# A minibinder against an AraC/XylS-type helix-turn-helix domain

The target was an HTH araC/xylS-type domain-containing protein from Pseudomonadota.

Target sequence: MRARTFQRHFVSMMGMPPGEWLLIERSSRARVLLEDTDSSVDDIAVQVGFGAAATLRNHFRIRLGTSPGCYRRHFSTSALH

Starting minibinder: STDREMRELRRYAEEIRELVRRIRIESDELREDVELFFIGEEFYNRIYARDPNDPRLKAGLRDFLDFAREVLAGLRRAAQ

The predicted pose of the binder on its target:
């Protein structure tokens, strides 16, 4: 099966497994949408590919140490100042 | 050319999505391969959209299309 070839090639090019890359990319897109739009966390989770707000919230907690709502509030507060 | 290869990728992705909607995948290996395909699709779509001349396209897209064909073949067998 060529799956192992693809995985090895991806790690060689990117320095990380494909699954980790995808989570990082989806997180990056979610942060941009939280900063730039008023879209709900539910809508953002669907739009970036996490599927559900719970999944997006869990990712934010584990990887970023915060919640999507708290992240947006902090950015919005900074922009006002 | 890279443009032709990205059109092939889009065509494979459309067919893979159609089969995935239609069938129940019972093999863990096939399910994992489908997941890997969609990750790779997202990766190549993004780097191509940002820079159609990104060297990673020439380096890996042909091999990824070979993987896509294997995933498609596996899905076709599961649909029978």
């Amino acid at each position: 099966m060529r799956a192992r070839t693809f995985q090895r090639h991806f790690v060689s090019m990117m320095g990380m497994p494909p699954g980790e890359w995808l989570l990082i990319e989806r997180s990056s897109r979610a942060r941009v949408l939280l900063e730039d739009t008023d879209s709900s966390v539910d809508d953002i989770a669907v739009q970036v590919g996490f599927g559900a707000a719970a999944t997006l919230r869990n990712h934010f907690r584990i990887r970023l140490g915060t919640s999507p709502g708290c992240y947006r509030r902090h950015f919005s507060t900074s922009a006002l100042h | 050319s890279t443009d032709r290869e990205m059109r092939e990728l889009r065509r494979y992705a459309e067919e893979i999505r159609e089969l995935v909607r239609r069938i129940r995948i019972e093999s863990d290996e096939l399910r994992e391969d489908v997941e890997l395909f969609f990750i790779g699709e997202e990766f190549y779509n993004r780097i191509y959209a940002r820079d159609p001349n990104d060297p990673r396209l020439k380096a890996g897209l042909r091999d990824f299309l070979d993987f896509a064909r294997e995933v498609l073949a596996g899905l076709r067998r599961a649909a029978q």

All structures and binding outcomes here were computed, and none came from an experiment.

## Helix 2 and its neighbours

The first mutant of the binder had aspartate in place of loop residue Ser27, lysine in place of Arg46 (helix 2) and leucine in place of Phe67 (helix 3). It ranked better and became the running best. Lys46 kept the salt bridge to the target's Glu25 without arginine's closeness to the like-charged Arg29. Leu67 added target Phe6 to the contacts with Arg2 and Ala3, while position 27 made no steady contact. Less repulsion and better packing may both have helped.

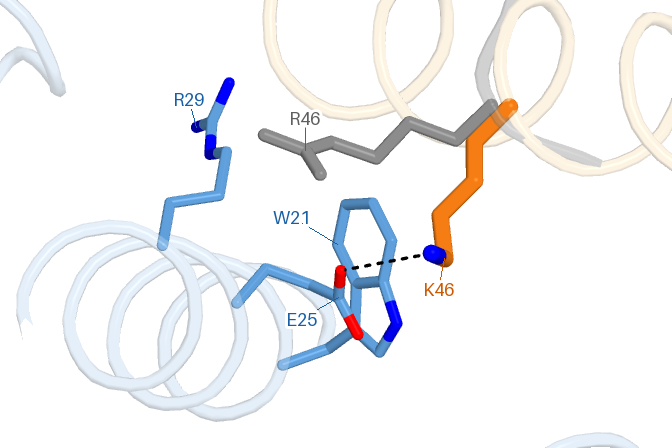
Lysine in place of Arg46 near Trp21, Glu25 and Arg29, with the old side chain gray, the new one orange and target residues blue. Each close-up shows one of several predicted models, with close polar atoms joined by dashes; the description keeps to bonds found in a majority of the models.

Tyrosine in place of Leu36, leucine in place of Phe43 and asparagine in place of Lys46, all on helix 2, were predicted to impair binding greatly. Tyr36 gained a hydrogen bond to target Gln7, but Leu43 lost Met13, and Asn46 held Glu25 by only a hydrogen bond. The binder shifted, and its Leu67 left Arg2 and Ala3.

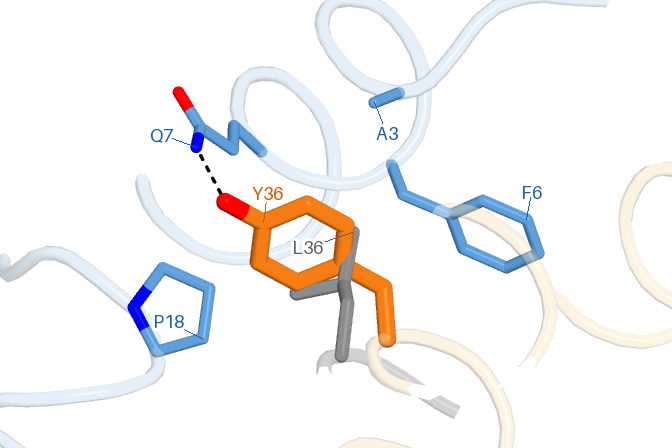
Tyrosine in place of Leu36, with target Ala3, Phe6, Gln7 and Pro18.

With arginine in place of Ile39, alanine in place of Phe43 and alanine in place of Asp66, predicted affinity decreased sharply. On helix 2, Arg39 lost the target's Pro18 and Trp21, and Ala43 lost Met13 and Met14. On helix 3, the salt bridge from position 66 to Arg2 disappeared. Both nonpolar packing and charge pairing had suffered.

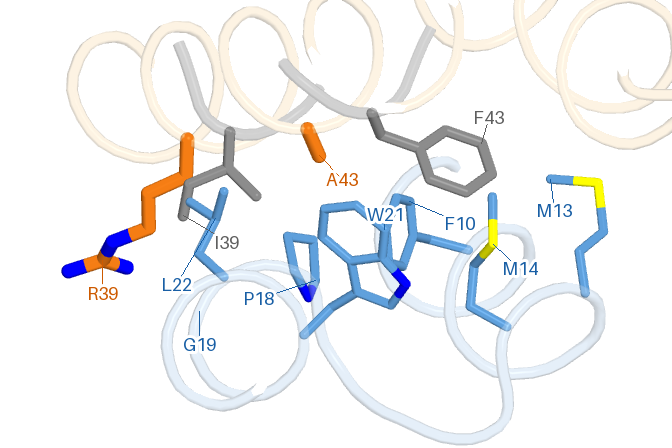
Alanine in place of Phe43 and arginine in place of Ile39, with target Phe10, Met13, Met14, Pro18, Trp21 and Leu22.

## Helix 3 along the target's first helix

Asparagine in place of Asp66, with isoleucine in place of Glu70, ranked worse. Ile70 still lay against the target's Arg2, but Asn66 lost its salt bridge to that residue. Removing both negative charges beside an arginine was the likely cost.

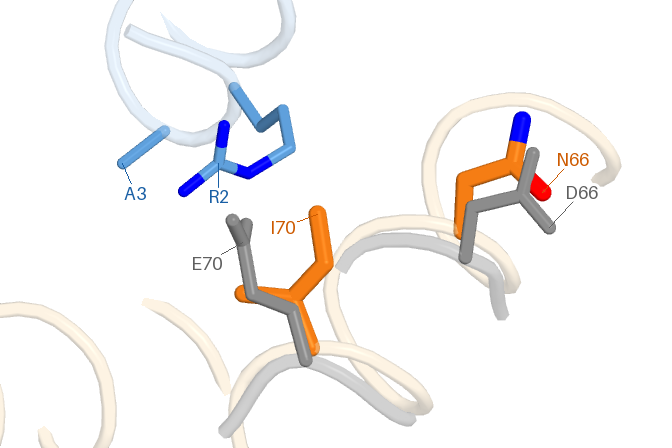
Isoleucine in place of Glu70 and asparagine in place of Asp66, beside target Arg2 and Ala3.

Aspartate in place of Glu70 was predicted to be neutral and was not kept. The shorter acid stayed against target Arg2 and formed a salt bridge with it, suggesting that either length suited the site.

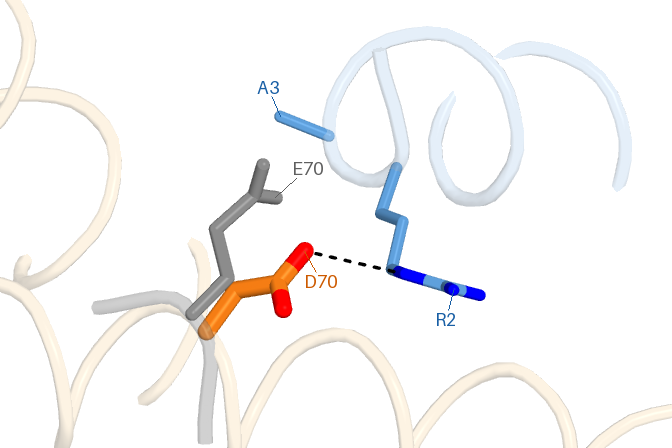
Aspartate in place of Glu70, beside target Arg2 and Ala3.

Leucine in place of Asp63 was predicted to improve binding, giving a new running best. The aspartate had made no lasting contact, whereas leucine rested on the target's His9, and binder Tyr44 now reached Phe6. A nonpolar side chain probably extended the buried surface without the cost of stripping water from a charge.

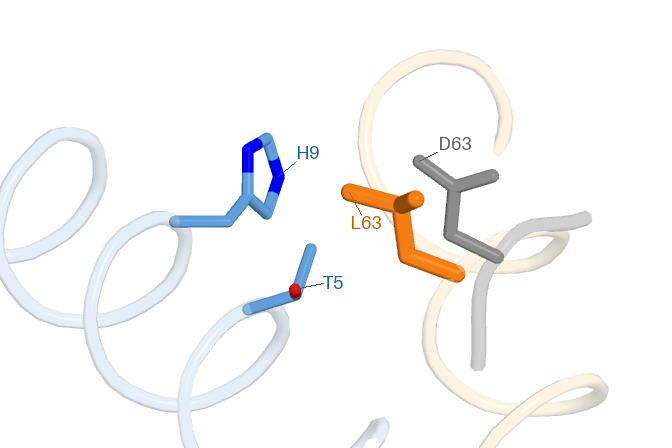
Leucine in place of Asp63, with target Thr5 and His9.

## Around the target's Phe6 and Trp21

A mutant with alanine in place of Asp33, lysine in place of Leu36 and glutamine in place of Leu67 was expected to be a much weaker binder. No reliable complex was obtained. Asp33 had only grazed the target's Ala3, but both leucines had covered Ala3 and Phe6, a nonpolar patch that polar replacements would probably suit poorly.

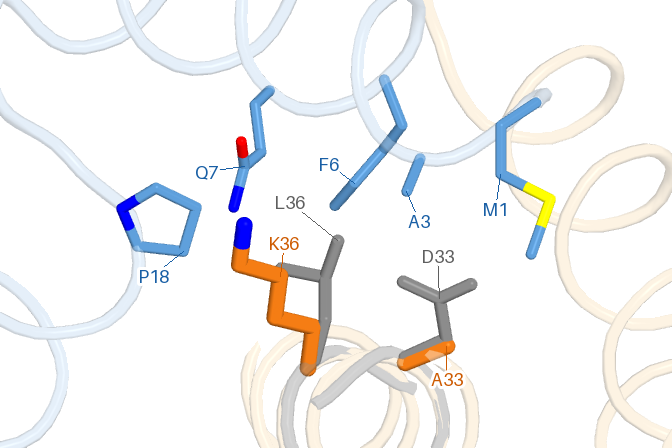
Lysine in place of Leu36 and alanine in place of Asp33, overlaid on the earlier pose near target Ala3, Phe6, Gln7 and Pro18.

Lysine in place of Tyr44, with isoleucine in place of Leu67, ranked far worse, and the binder's placement was again uncertain. Both original residues had touched target Phe6, so a new charge and an altered shape may have disrupted the packing around that ring.

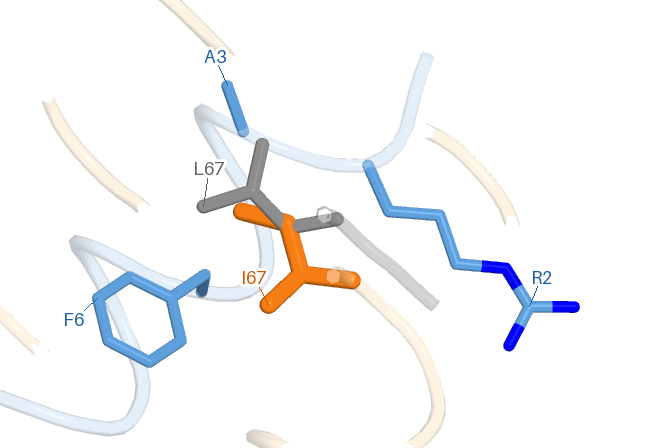
Isoleucine in place of Leu67, with target Arg2, Ala3 and Phe6.

Predicted affinity increased with leucine in place of Glu42 (helix 2) and glutamate in place of Ala59 (helix 3), and both were carried forward. Leu42 kept the contact with target Trp21 but gave up Leu22 and the salt bridges to Arg26 and Arg29. Where alanine had only brushed His9, Glu59 made a backbone hydrogen bond with it. Exposed salt bridges often contribute little, which may explain why their loss was affordable.

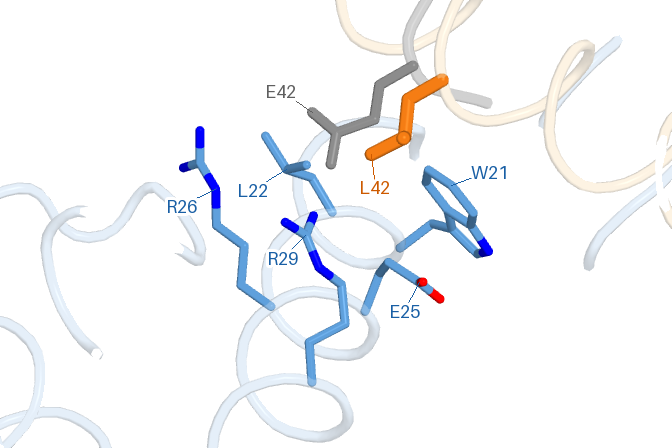
Leucine in place of Glu42, with target Trp21, Leu22, Arg26 and Arg29.

Valine in place of Leu36, arginine in place of Lys46 and arginine in place of Glu59 were together predicted to be deleterious. The shorter Val36 lost the target's Ala3 and Pro18, and Arg46 again brought positive charge near Arg29. Arg59 retained the backbone hydrogen bond, so that bond did not require glutamate.

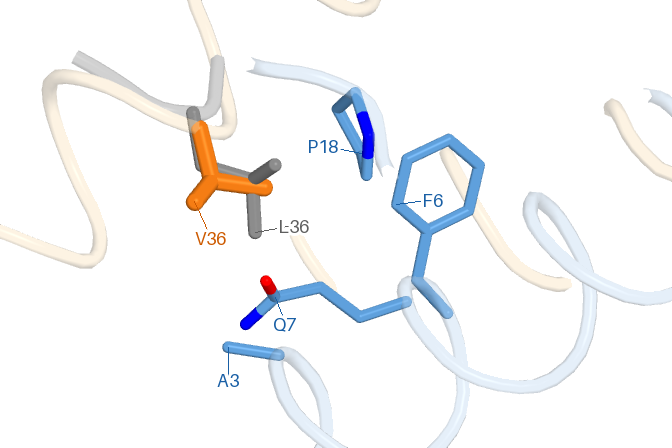
Valine in place of Leu36, with target Ala3, Phe6, Gln7 and Pro18.

Histidine in place of Ile39, phenylalanine in place of Gly40 and tyrosine in place of Glu59 ranked much worse, with no dependable binding mode. Ile39 had fitted against the target's Pro18, Trp21 and Leu22, and Gly40 had lain just within reach of Phe6. Rings at these helix 2 positions may have crowded the interface.

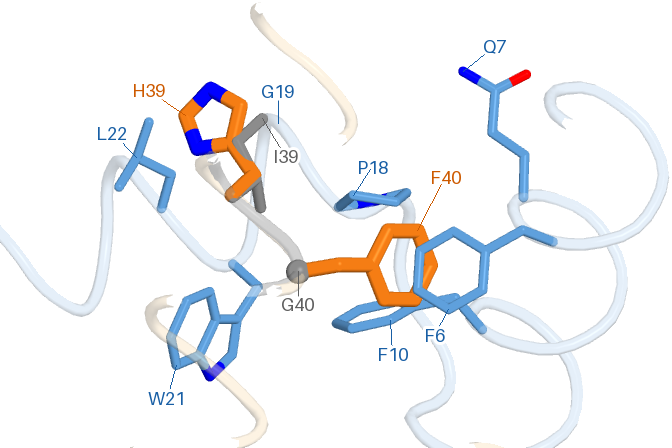
Histidine in place of Ile39 and phenylalanine in place of Gly40, overlaid on the earlier pose near target Phe6, Pro18, Trp21 and Leu22.

## The target's methionines and Arg2

Asparagine in place of Phe43, with glutamate in place of Asp66, left predicted affinity about unchanged, and the running best stayed. Asn43 lost the target's Met13 but kept Phe10, Met14 and Trp21. Binder Tyr44 took up Met13, Ile39 reached Phe10, and Glu66 formed a salt bridge with Arg2 where Asp66 was by then only touching it. These gains may have offset the missing ring.

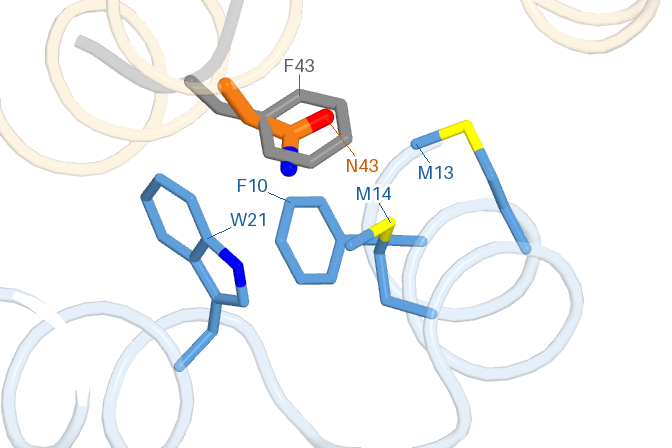
Asparagine in place of Phe43, with target Phe10, Met13, Met14 and Trp21.

Alanine in place of Leu36, alanine in place of Phe43 and arginine in place of Glu70 were predicted to impair binding. Ala36 retained only target Phe6, and Ala43 lost Met13. Glu70 had hydrogen-bonded to the backbone of Arg2, but Arg70 lay against Met1 instead, perhaps repelled by the like charge. The whole binder also moved.

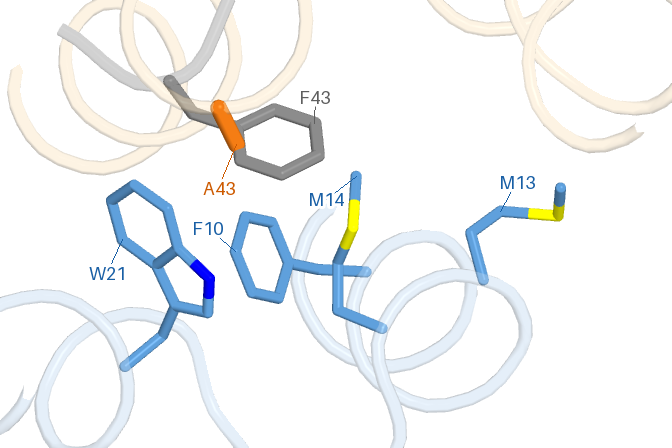
Alanine in place of Phe43, with target Phe10, Met13, Met14 and Trp21.

Arginine in place of Gly60 and glutamine in place of Glu70, both on helix 3, gave an expected weaker binder. Arg60 reached target Met13, and Gln70 preserved the contacts with Arg2, though without a charge. Binder Tyr44 lost Phe6 and Leu63 lost Thr5, so the added bulk may have disturbed nearby packing.

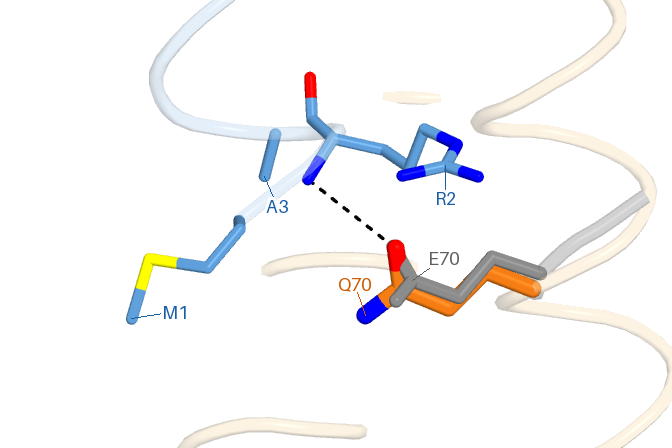
Glutamine in place of Glu70, with target Met1, Arg2 and Ala3.

The mutant with leucine in place of Phe43, histidine in place of Arg56 and glutamine in place of Leu67 ranked worse. His56 on helix 3 still touched the target's Met13, but Leu43 did not, and Gln67 lost Arg2. A new salt bridge from binder Glu70 to Arg2 apparently did not compensate.

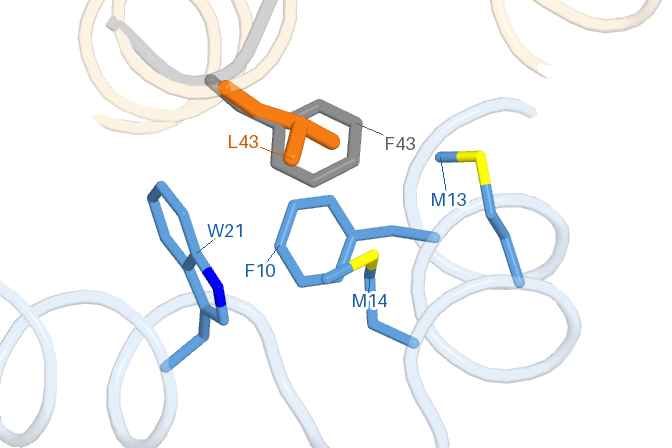
Leucine in place of Phe43, with target Phe10, Met13, Met14 and Trp21.

## The patch at Arg2, Ala3 and Phe6

Isoleucine in place of Leu67, this time alone, was predicted to be deleterious. It kept the target's Arg2 and Phe6 but lost Ala3. The two side chains are isomers, so shape probably mattered: isoleucine branches nearer the backbone.

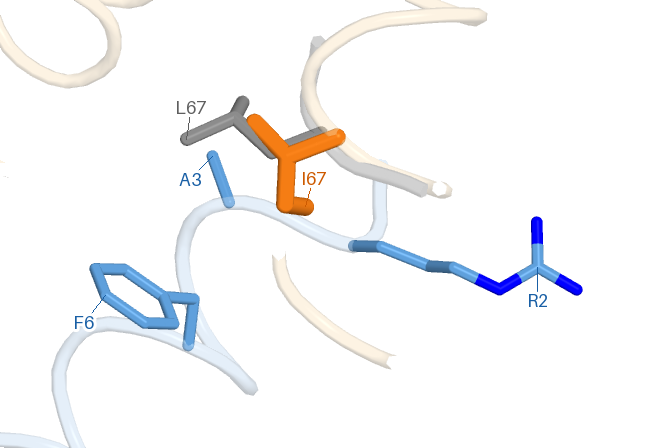
Isoleucine in place of Leu67, beside target Arg2, Ala3 and Phe6.

Predicted affinity decreased with histidine in place of Leu67. Of leucine's target contacts, only Ala3 remained. A flat, polar ring seemed less able to fill this patch.

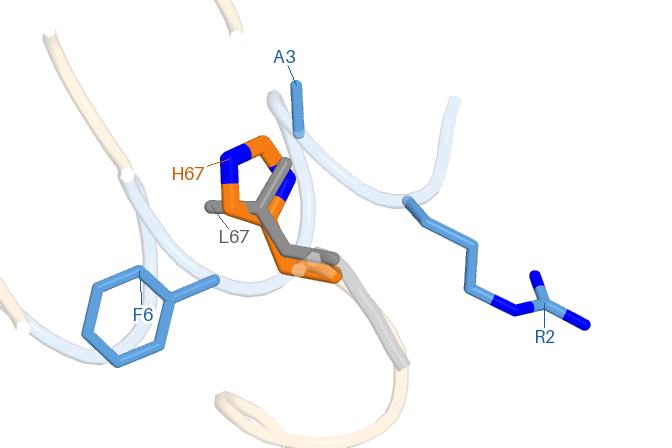
Histidine in place of Leu67, beside target Arg2, Ala3 and Phe6.

## The whole interface

The best design overall carried Asp27, Leu42, Lys46, Glu59, Leu63 and Leu67. It ranked far better than the start, and its interface was modelled with confidence.

Final sequence: STDREMRELRRYAEEIRELVRRIRIEDDELREDVELFFIGELFYNKIYARDPNDPRLKEGLRLFLDLAREVLAGLRRAAQ

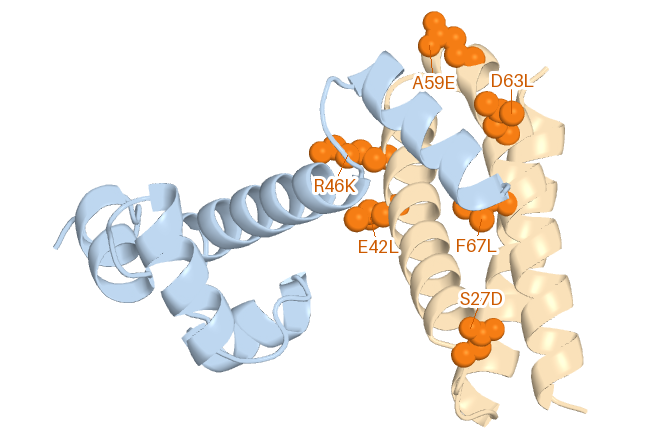
The final complex, with the target pale blue, the binder pale orange and side chains that differ from the start as orange spheres.

The predictions favored nonpolar coverage of the target's first helix. Single substitutions gave the clearest evidence: leucine over aspartate at binder position 63, against Thr5 and His9, and leucine over isoleucine or histidine at 67, against Arg2, Ala3 and Phe6. Binder Leu36, Tyr44 and Phe64 also surrounded Phe6, while Ile39, Leu42 and Phe43 covered Trp21. Phe43 reached both target Met13 and Met14, although asparagine was tolerated there alongside Glu66.

At the edges, the predictions favored acidic binder residues at 66 and 70 near the target's Arg2, and lysine at 46 to pair with Glu25. Changes to avoid, judging from combined substitutions, were smaller or polar residues at 36, charged or bulky ones at 39, lysine at 44, large side chains in place of Gly40 or Gly60, and arginine close to the target's Arg2 or Arg29.